Biochemist: What surface does the binder cover on this target, a bacterial DUF952 domain-containing protein?

Structural biologist: A patch of aromatic and aliphatic side chains, bordered by acidic loops. Structures and outcomes here are all computed, with each mutation's effect inferred from a modelled interface rather than measured.

Biochemist: The target is MLIIDTILHITKRKQWEQAKFAGIYQSESFESEGFIHCSTPQQITRVANYLFANQTGLVLLVIDAEKVTAEIRYETAEVDGELFPHIYGALNIDAVFKVIDFEPNQDGLFQLPKEV

The starting minibinder is SPLTPAQQRKLRRLIRFVERAIARARAAGALEQEPNLAKYAEMLLQLMERIARGEATEELLDQLRYVYAFFESSLRWFERRQRERRGKGGKKQQ

Predicted complex (target, then binder):
Amino acid sequence: MLIIDTILHITKRKQWEQAKFAGIYQSESFESEGFIHCSTPQQITRVANYLFANQTGLVLLVIDAEKVTAEIRYETAEVDGELFPHIYGALNIDAVFKVIDFEPNQDGLFQLPKEV
Amino acid sequence: SPLTPAQQRKLRRLIRFVERAIARARAAGALEQEPNLAKYAEMLLQLMERIARGEATEELLDQLRYVYAFFESSLRWFERRQRERRGKGGKKQQ
């Protein structure tokens, strides 16, 4: 049995639905960011709570990194900093094997979904 | 939780990186042009204010690192794109 090399991406449900129709996903600010910000399962709760608190209408894309056609780079902003996966290009839809409703609790904070 | 001396040194270094990154973004006009960069910069400034008030905890340090990571990565891309546009424009507009 192979372990799926899983990376995660938080996006708006509306954006994901448009991407499913188009067959390819780009982040809302793809031109300005040039890559899709992703997280490991160990990072996602902190990313959600530190940068997405109180936001609703989100989904969590569960991505098989081995199926992503664009280049993935693990990069850090600071010396000896934590590495984050970045997809340099558009995300092919067939790399996404789960899409999970990702809503904050009553405190406006997120927890790692059990499906991940 | 209170920061250890090592964490305090890391925090001071990170504060300098955040300050320099915000200055770079302002000099480039990035905050007026990119809503996401403006949002990250506002978050960074609010976190810096909390630190100045003495709220420097392990969680706040961790949050500052994460927001900085997103801001700096996006800013580096903005700066690269801006250099490419200026290079192309400069060569053709003369």

What does Y66K/F70L do to it?

Structural biologist: In the binder's third helix, Tyr66 hydrogen-bonds to target Arg46 and Glu82 and lies against Val47, Tyr50 and Phe84. Phe70 meets target His37, Val47 and Leu51. The variant ranks far worse, with no reliable pose. Losing both rings probably hollows out the interface.

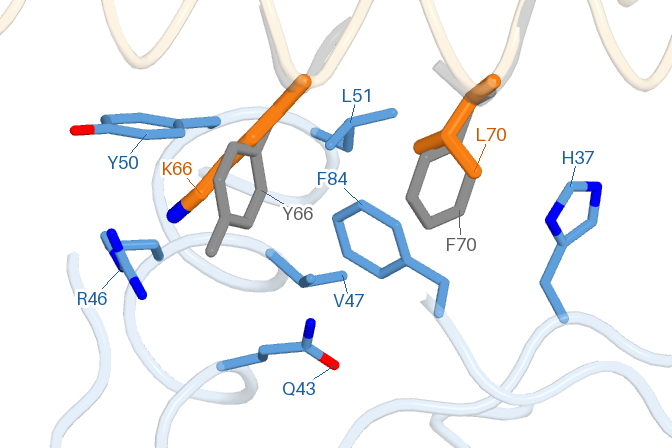
Y66K/F70L overlaid on the earlier pose near target Arg46, Tyr50 and Leu51, with old side chains gray, new ones orange and target residues blue. Each close-up shows one of several predicted models, with close polar atoms joined by dashes; only those that persist from model to model count as bonds in the text.

Biochemist: And Y66N/F70M/R81K?

Structural biologist: Besides both rings, this replaces Arg81, which bonds to target Glu31's backbone. The predicted effect is strongly negative. No dependable pose emerges; asparagine is probably too small to replace Tyr66.

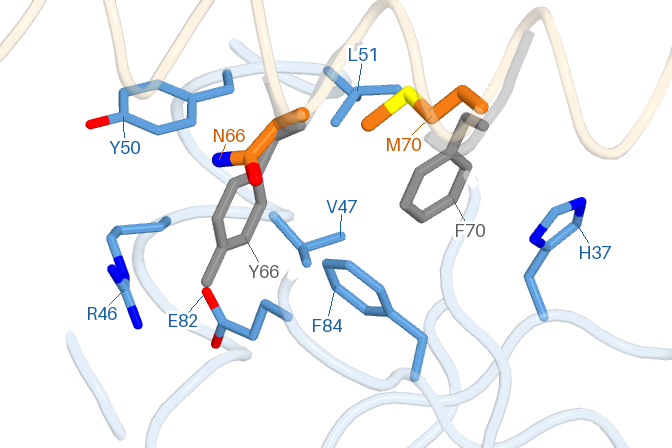
Y66N/F70M overlaid on the earlier pose near target Val47 and Tyr50.

Biochemist: What about E34A/F70L/R81Q?

Structural biologist: Phe70 and Arg81 change alongside loop residue Glu34, which bonds to target Ser32. This is predicted to be neutral. Both polar links go, while Leu70 retains target Leu51. Leucine being tolerable here implicates Tyr66's loss in the first step.

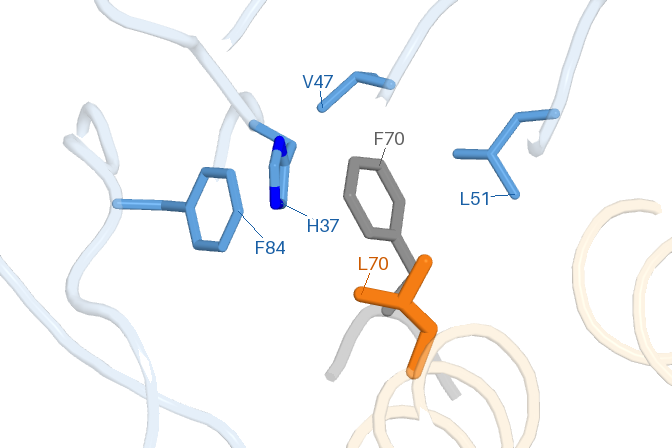
F70L beside target Val47 and Leu51.

Biochemist: Y68F/E72M?

Structural biologist: Tyr68 and Glu72 both rest on target Ala77. The modelled interface deteriorates. Neither replacement holds a steady contact, which probably loosens this edge.

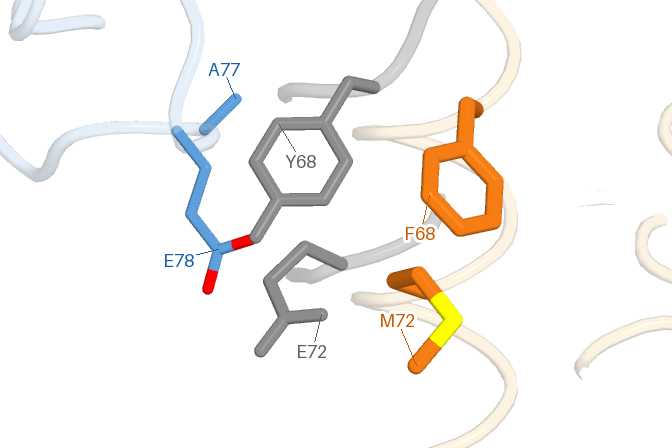
Y68F/E72M near target Ala77 and Glu78.

Biochemist: Suppose the pair is Y68F/A69E?

Structural biologist: Ala69, next to Tyr68, touches target Phe84. The ranking hardly moves. Phe68 meets target Glu78, while Glu69 keeps Phe84 and bonds to Thr76 and Ala77's backbone. Tyr68's hydroxyl seems dispensable in this combination.

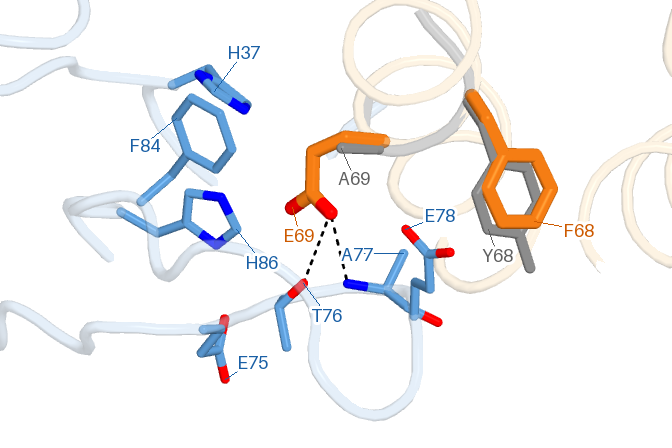
Y68F/A69E beside target Thr76, Ala77 and Phe84.

Biochemist: How about E34D/F70P?

Structural biologist: These replace the partners of target Ser32 and the Leu51 patch. Predicted affinity decreases sharply, and the binder's placement becomes uncertain. Proline lacks a backbone amide hydrogen and probably disrupts the helix.

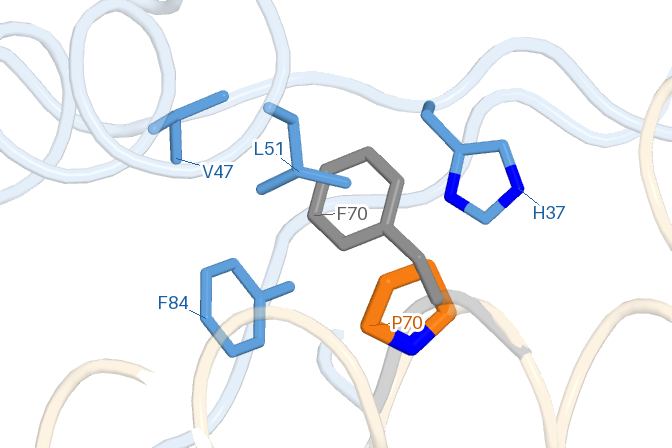
F70P overlaid on the earlier pose near target His37 and Leu51.

Biochemist: And L45E/F70Y?

Structural biologist: Leu45, in helix two, has no stable target contact; Phe70 covers target His37, Val47 and Leu51. The variant ranks better and becomes the parent sequence. Tyr70 trades Val47 for Phe84, and Glu45 makes no contact. A ring with a polar tip may suit this partly polar patch, though either mutation could contribute.

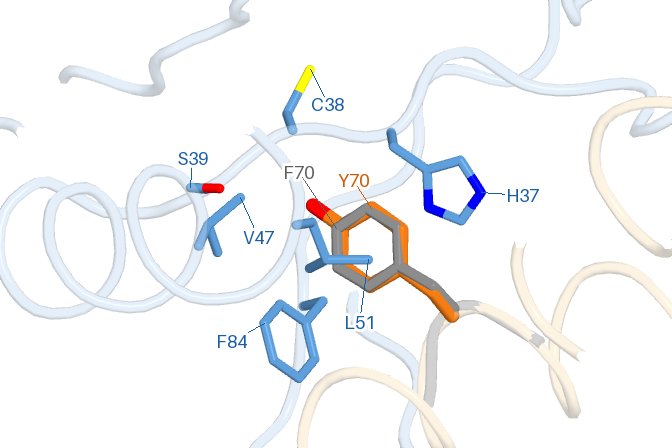
F70Y among target His37, Leu51 and Phe84.

Biochemist: What follows from D62G/V67Y/W77Y?

Structural biologist: Asp62 forms a salt bridge with target Arg46 and bonds to Tyr50. Val67 touches target Leu51, and Trp77 covers Glu33, Gly34 and Tyr88. This is predicted to be strongly deleterious. The binder shifts, and although both tyrosines make contacts, Gly62 merely grazes target Tyr50. The lost bridge is a plausible cause.

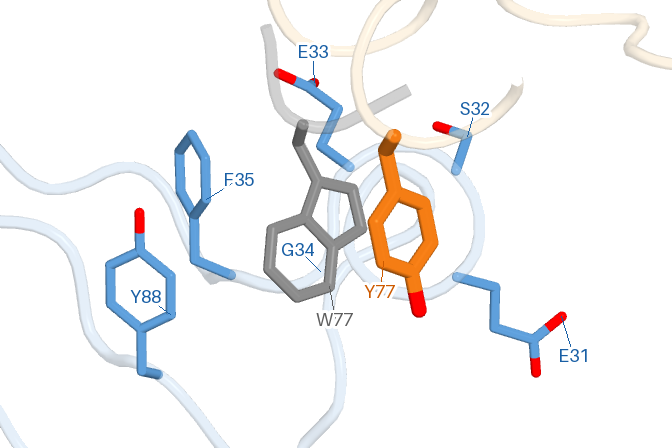
W77Y near target Glu33, Gly34 and Tyr88.

Biochemist: E59H/A69M?

Structural biologist: Glu59 skims target Tyr50, and Ala69 sits on Phe84. The result ranks far below the parent sequence. His59 settles against Tyr50, but Met69 exchanges Phe84 for Ala77, and binder Tyr66 loses contacts. Size alone is an unlikely explanation, since glutamate fits at 69.

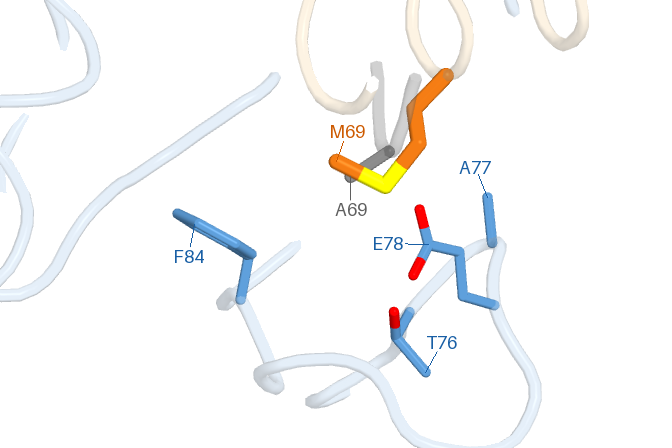
A69M near target Ala77 and Phe84.

Biochemist: What about A69G/S74A?

Structural biologist: Ala69 changes together with Ser74, which hydrogen-bonds to target Glu33 and His37. The modelled interface deteriorates greatly. The pose moves, Gly69 loses target Phe84, and Ala74 cannot make serine's bonds. Glycine may also destabilize the helix.

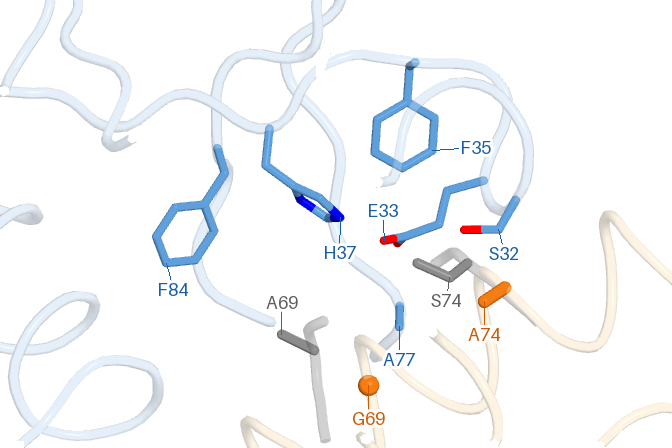
A69G/S74A near target Glu33, His37 and Phe84.

Biochemist: And L14R/E72Q/R76I?

Structural biologist: Leu14, in helix one, touches target Glu78. Glu72 rests on target Ala77, whose backbone bonds to binder Arg76. Predicted affinity decreases. Arg14 gains a salt bridge to Glu78, but Gln72 scarcely reaches Ala77 and Ile76 lets go, perhaps outweighing that gain.

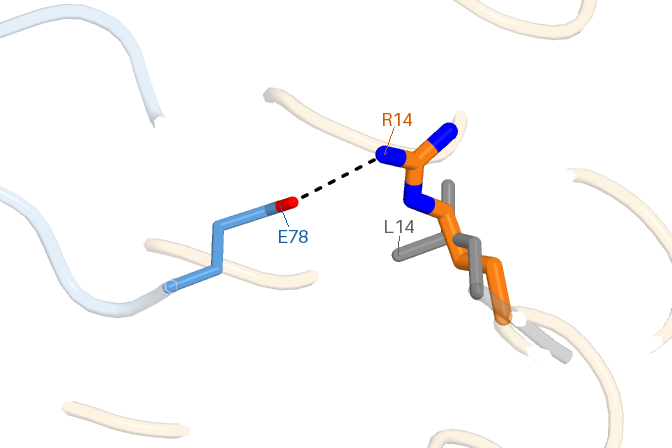
L14R beside target Glu78.

Biochemist: How does V18T/N36D/K92E fare?

Structural biologist: Of the old residues, only Asn36 engages the target, bonding to Ser29. The predicted effect is positive, giving a new parent sequence. Asp36 keeps that bond, while Thr18 and Glu92 stay clear. The contacts offer no obvious explanation.

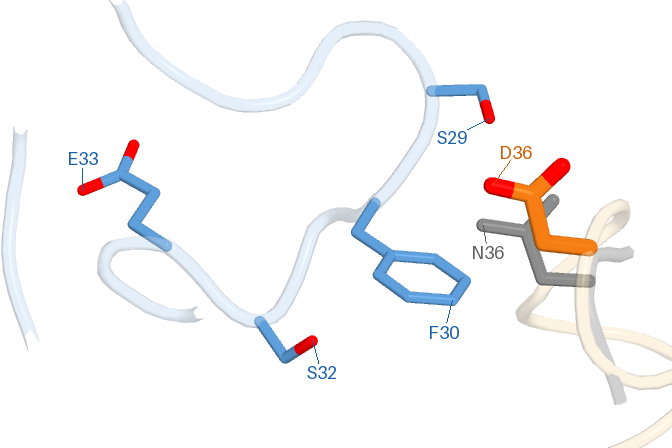
N36D beside target Ser29 and Glu33.

Biochemist: Q63D/E72H?

Structural biologist: Gln63 lies against target Tyr50 and bonds to its backbone; Glu72 touches Ala77. This ranks much worse. His72 keeps Ala77, but Asp63 pairs with target Arg46 as the pose shifts. Binder Asp62 loses Tyr50 and Tyr66 loses its Arg46 bond, so the new bridge may pull the helix out of register.

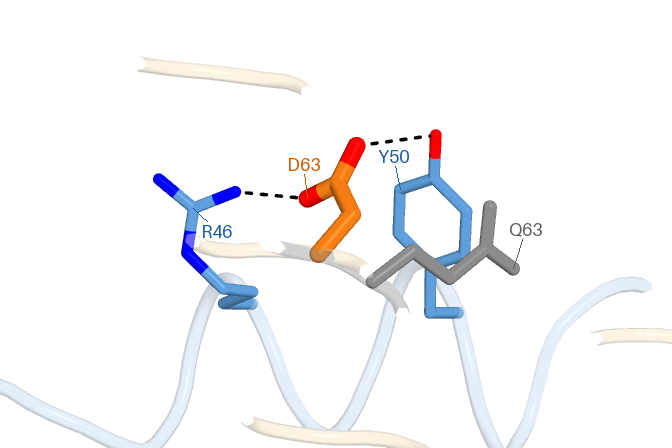
Q63D beside target Arg46 and Tyr50.

Biochemist: What happens with E34D/L37I/W77G?

Structural biologist: Glu34 now touches target Phe30 and Glu31's backbone, Leu37 has no steady partner, and Trp77 covers target Ser32, Gly34, Phe35 and Tyr88. The modelled interface improves, and all three join the parent sequence. Asp34 bonds to target Ser29 and Ser32, while Ile37 and Gly77 only brush the surface. Shorter side chains may seat this loop better, despite nearby like charges, but no mutation is isolated.

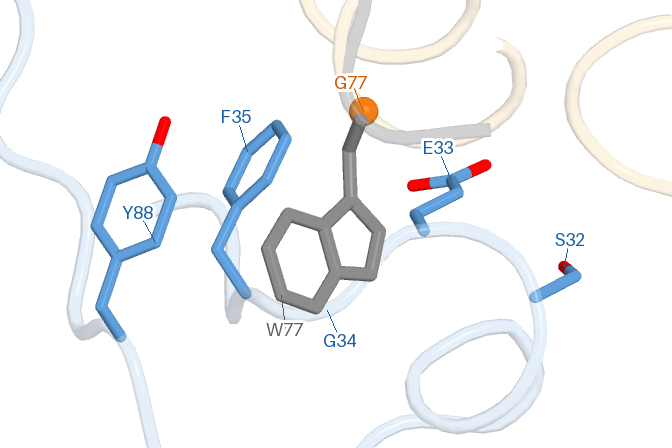
W77G near target Ser32, Phe35 and Tyr88.

Biochemist: And K10R/L61F/R80K?

Structural biologist: Lys10 and Leu61 lack target contacts, and Arg80 sits near target Arg73. The predicted effect is negligible, so the parent sequence stays. No replacement engages the target, suggesting these positions are peripheral.

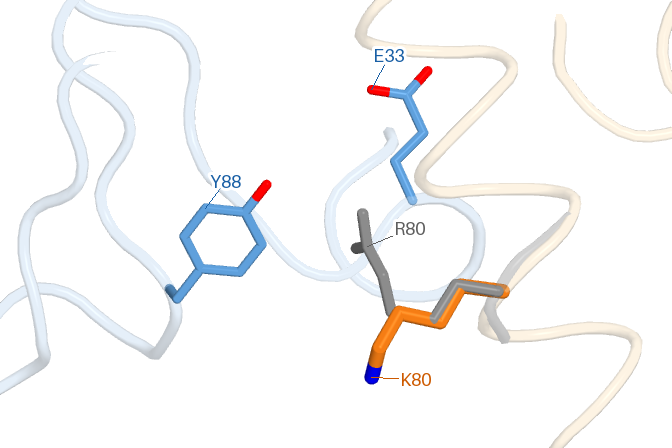
R80K near target Glu33 and Tyr88.

Biochemist: Q63E/E72I/K88E?

Structural biologist: Gln63 touches target Tyr50, Glu72 touches Ala77, and Lys88 is free. Predicted affinity is essentially unchanged. Glu63 and Ile72 preserve those contacts, so the earlier trouble with Asp63 may reflect its shorter reach rather than its charge.

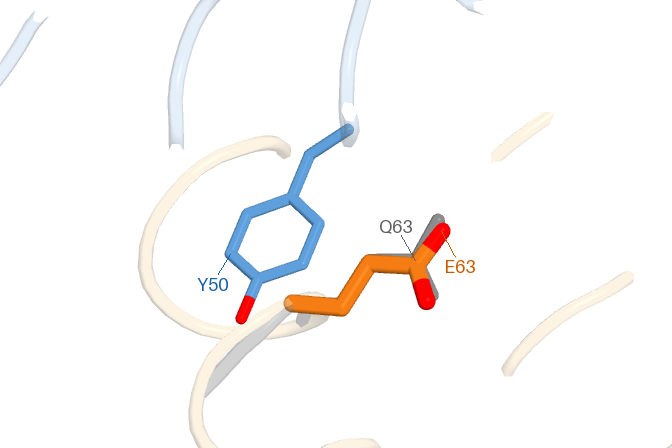
Q63E against target Tyr50.

Biochemist: How about D34E/M43V/E59R?

Structural biologist: Asp34 bonds to both target serines, Met43 lies on Leu51, and Glu59 skims Tyr50. The combination is predicted to be deleterious. Arg59 gains packing on Tyr50, but Val43 misses Leu51, and neither Glu34 nor binder Asp36 bonds to Ser29. Either loss could matter.

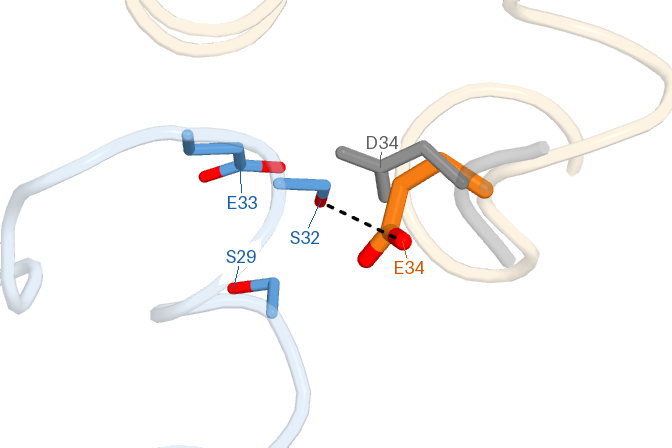
D34E beside target Ser29 and Ser32.

Biochemist: And G77A/R80A?

Structural biologist: Gly77 grazes the target's Ser32, Glu33 and Phe35, while Arg80 neighbors target Arg73. The variant ranks level with the parent sequence. Ala77 nestles against Glu33 and Phe35 and the like-charge pairing disappears, but binder Arg65 loses its bridge to target Glu78, possibly offsetting any gain.

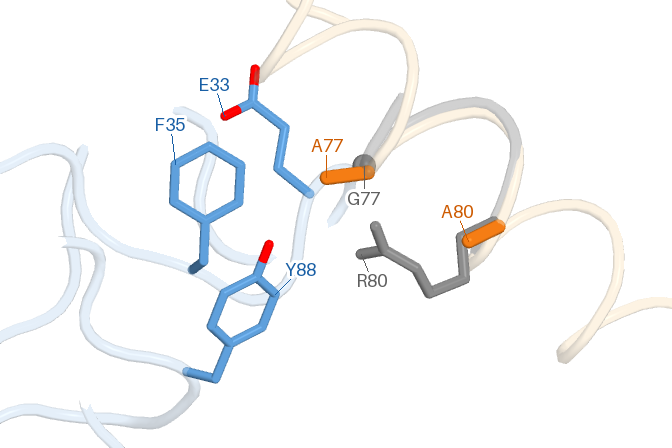
G77A/R80A near target Glu33, Phe35 and Tyr88.

Biochemist: Which design comes out best?

Structural biologist: The one carrying V18T/E34D/N36D/L37I/L45E/F70Y/W77G/K92E, which ranks far better than the start and has a confidently predicted interface.

Its sequence is SPLTPAQQRKLRRLIRFTERAIARARAAGALEQDPDIAKYAEMLEQLMERIARGEATEELLDQLRYVYAYFESSLRGFERRQRERRGKGGKEQQ

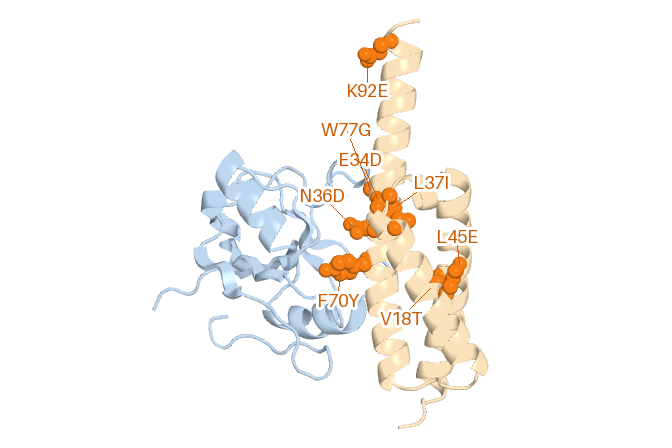
The final complex, with the target pale blue, the binder pale orange and mutated side chains as orange spheres.

Biochemist: So what does this target want from a binder?

Structural biologist: The predictions favor a helix presenting two tyrosines. Tyr66 spans target Arg46, Tyr50 and Glu82, while Tyr70 covers His37, Leu51 and Phe84 and, in this design, bonds to Ser39. Around them, they favor an acid at binder position 62 for target Arg46, glutamine or glutamate at 63 for Tyr50, a long hydrophobic side chain at 43 for Leu51, and a residue at 69 that keeps Phe84.

At the edges, they favor hydrogen bonding: binder Asp34 and Asp36 to the target's loop serines, Ser74 to Glu33 and His37, and Arg76 to the backbone around Ala77. Position 77 can be small.

They disfavor replacing Tyr66 with lysine or asparagine, proline at 70, glycine at 62 or 69, and new salt bridges that come at the cost of existing contacts. Because the mutations come in groups, each single-position preference remains an inference.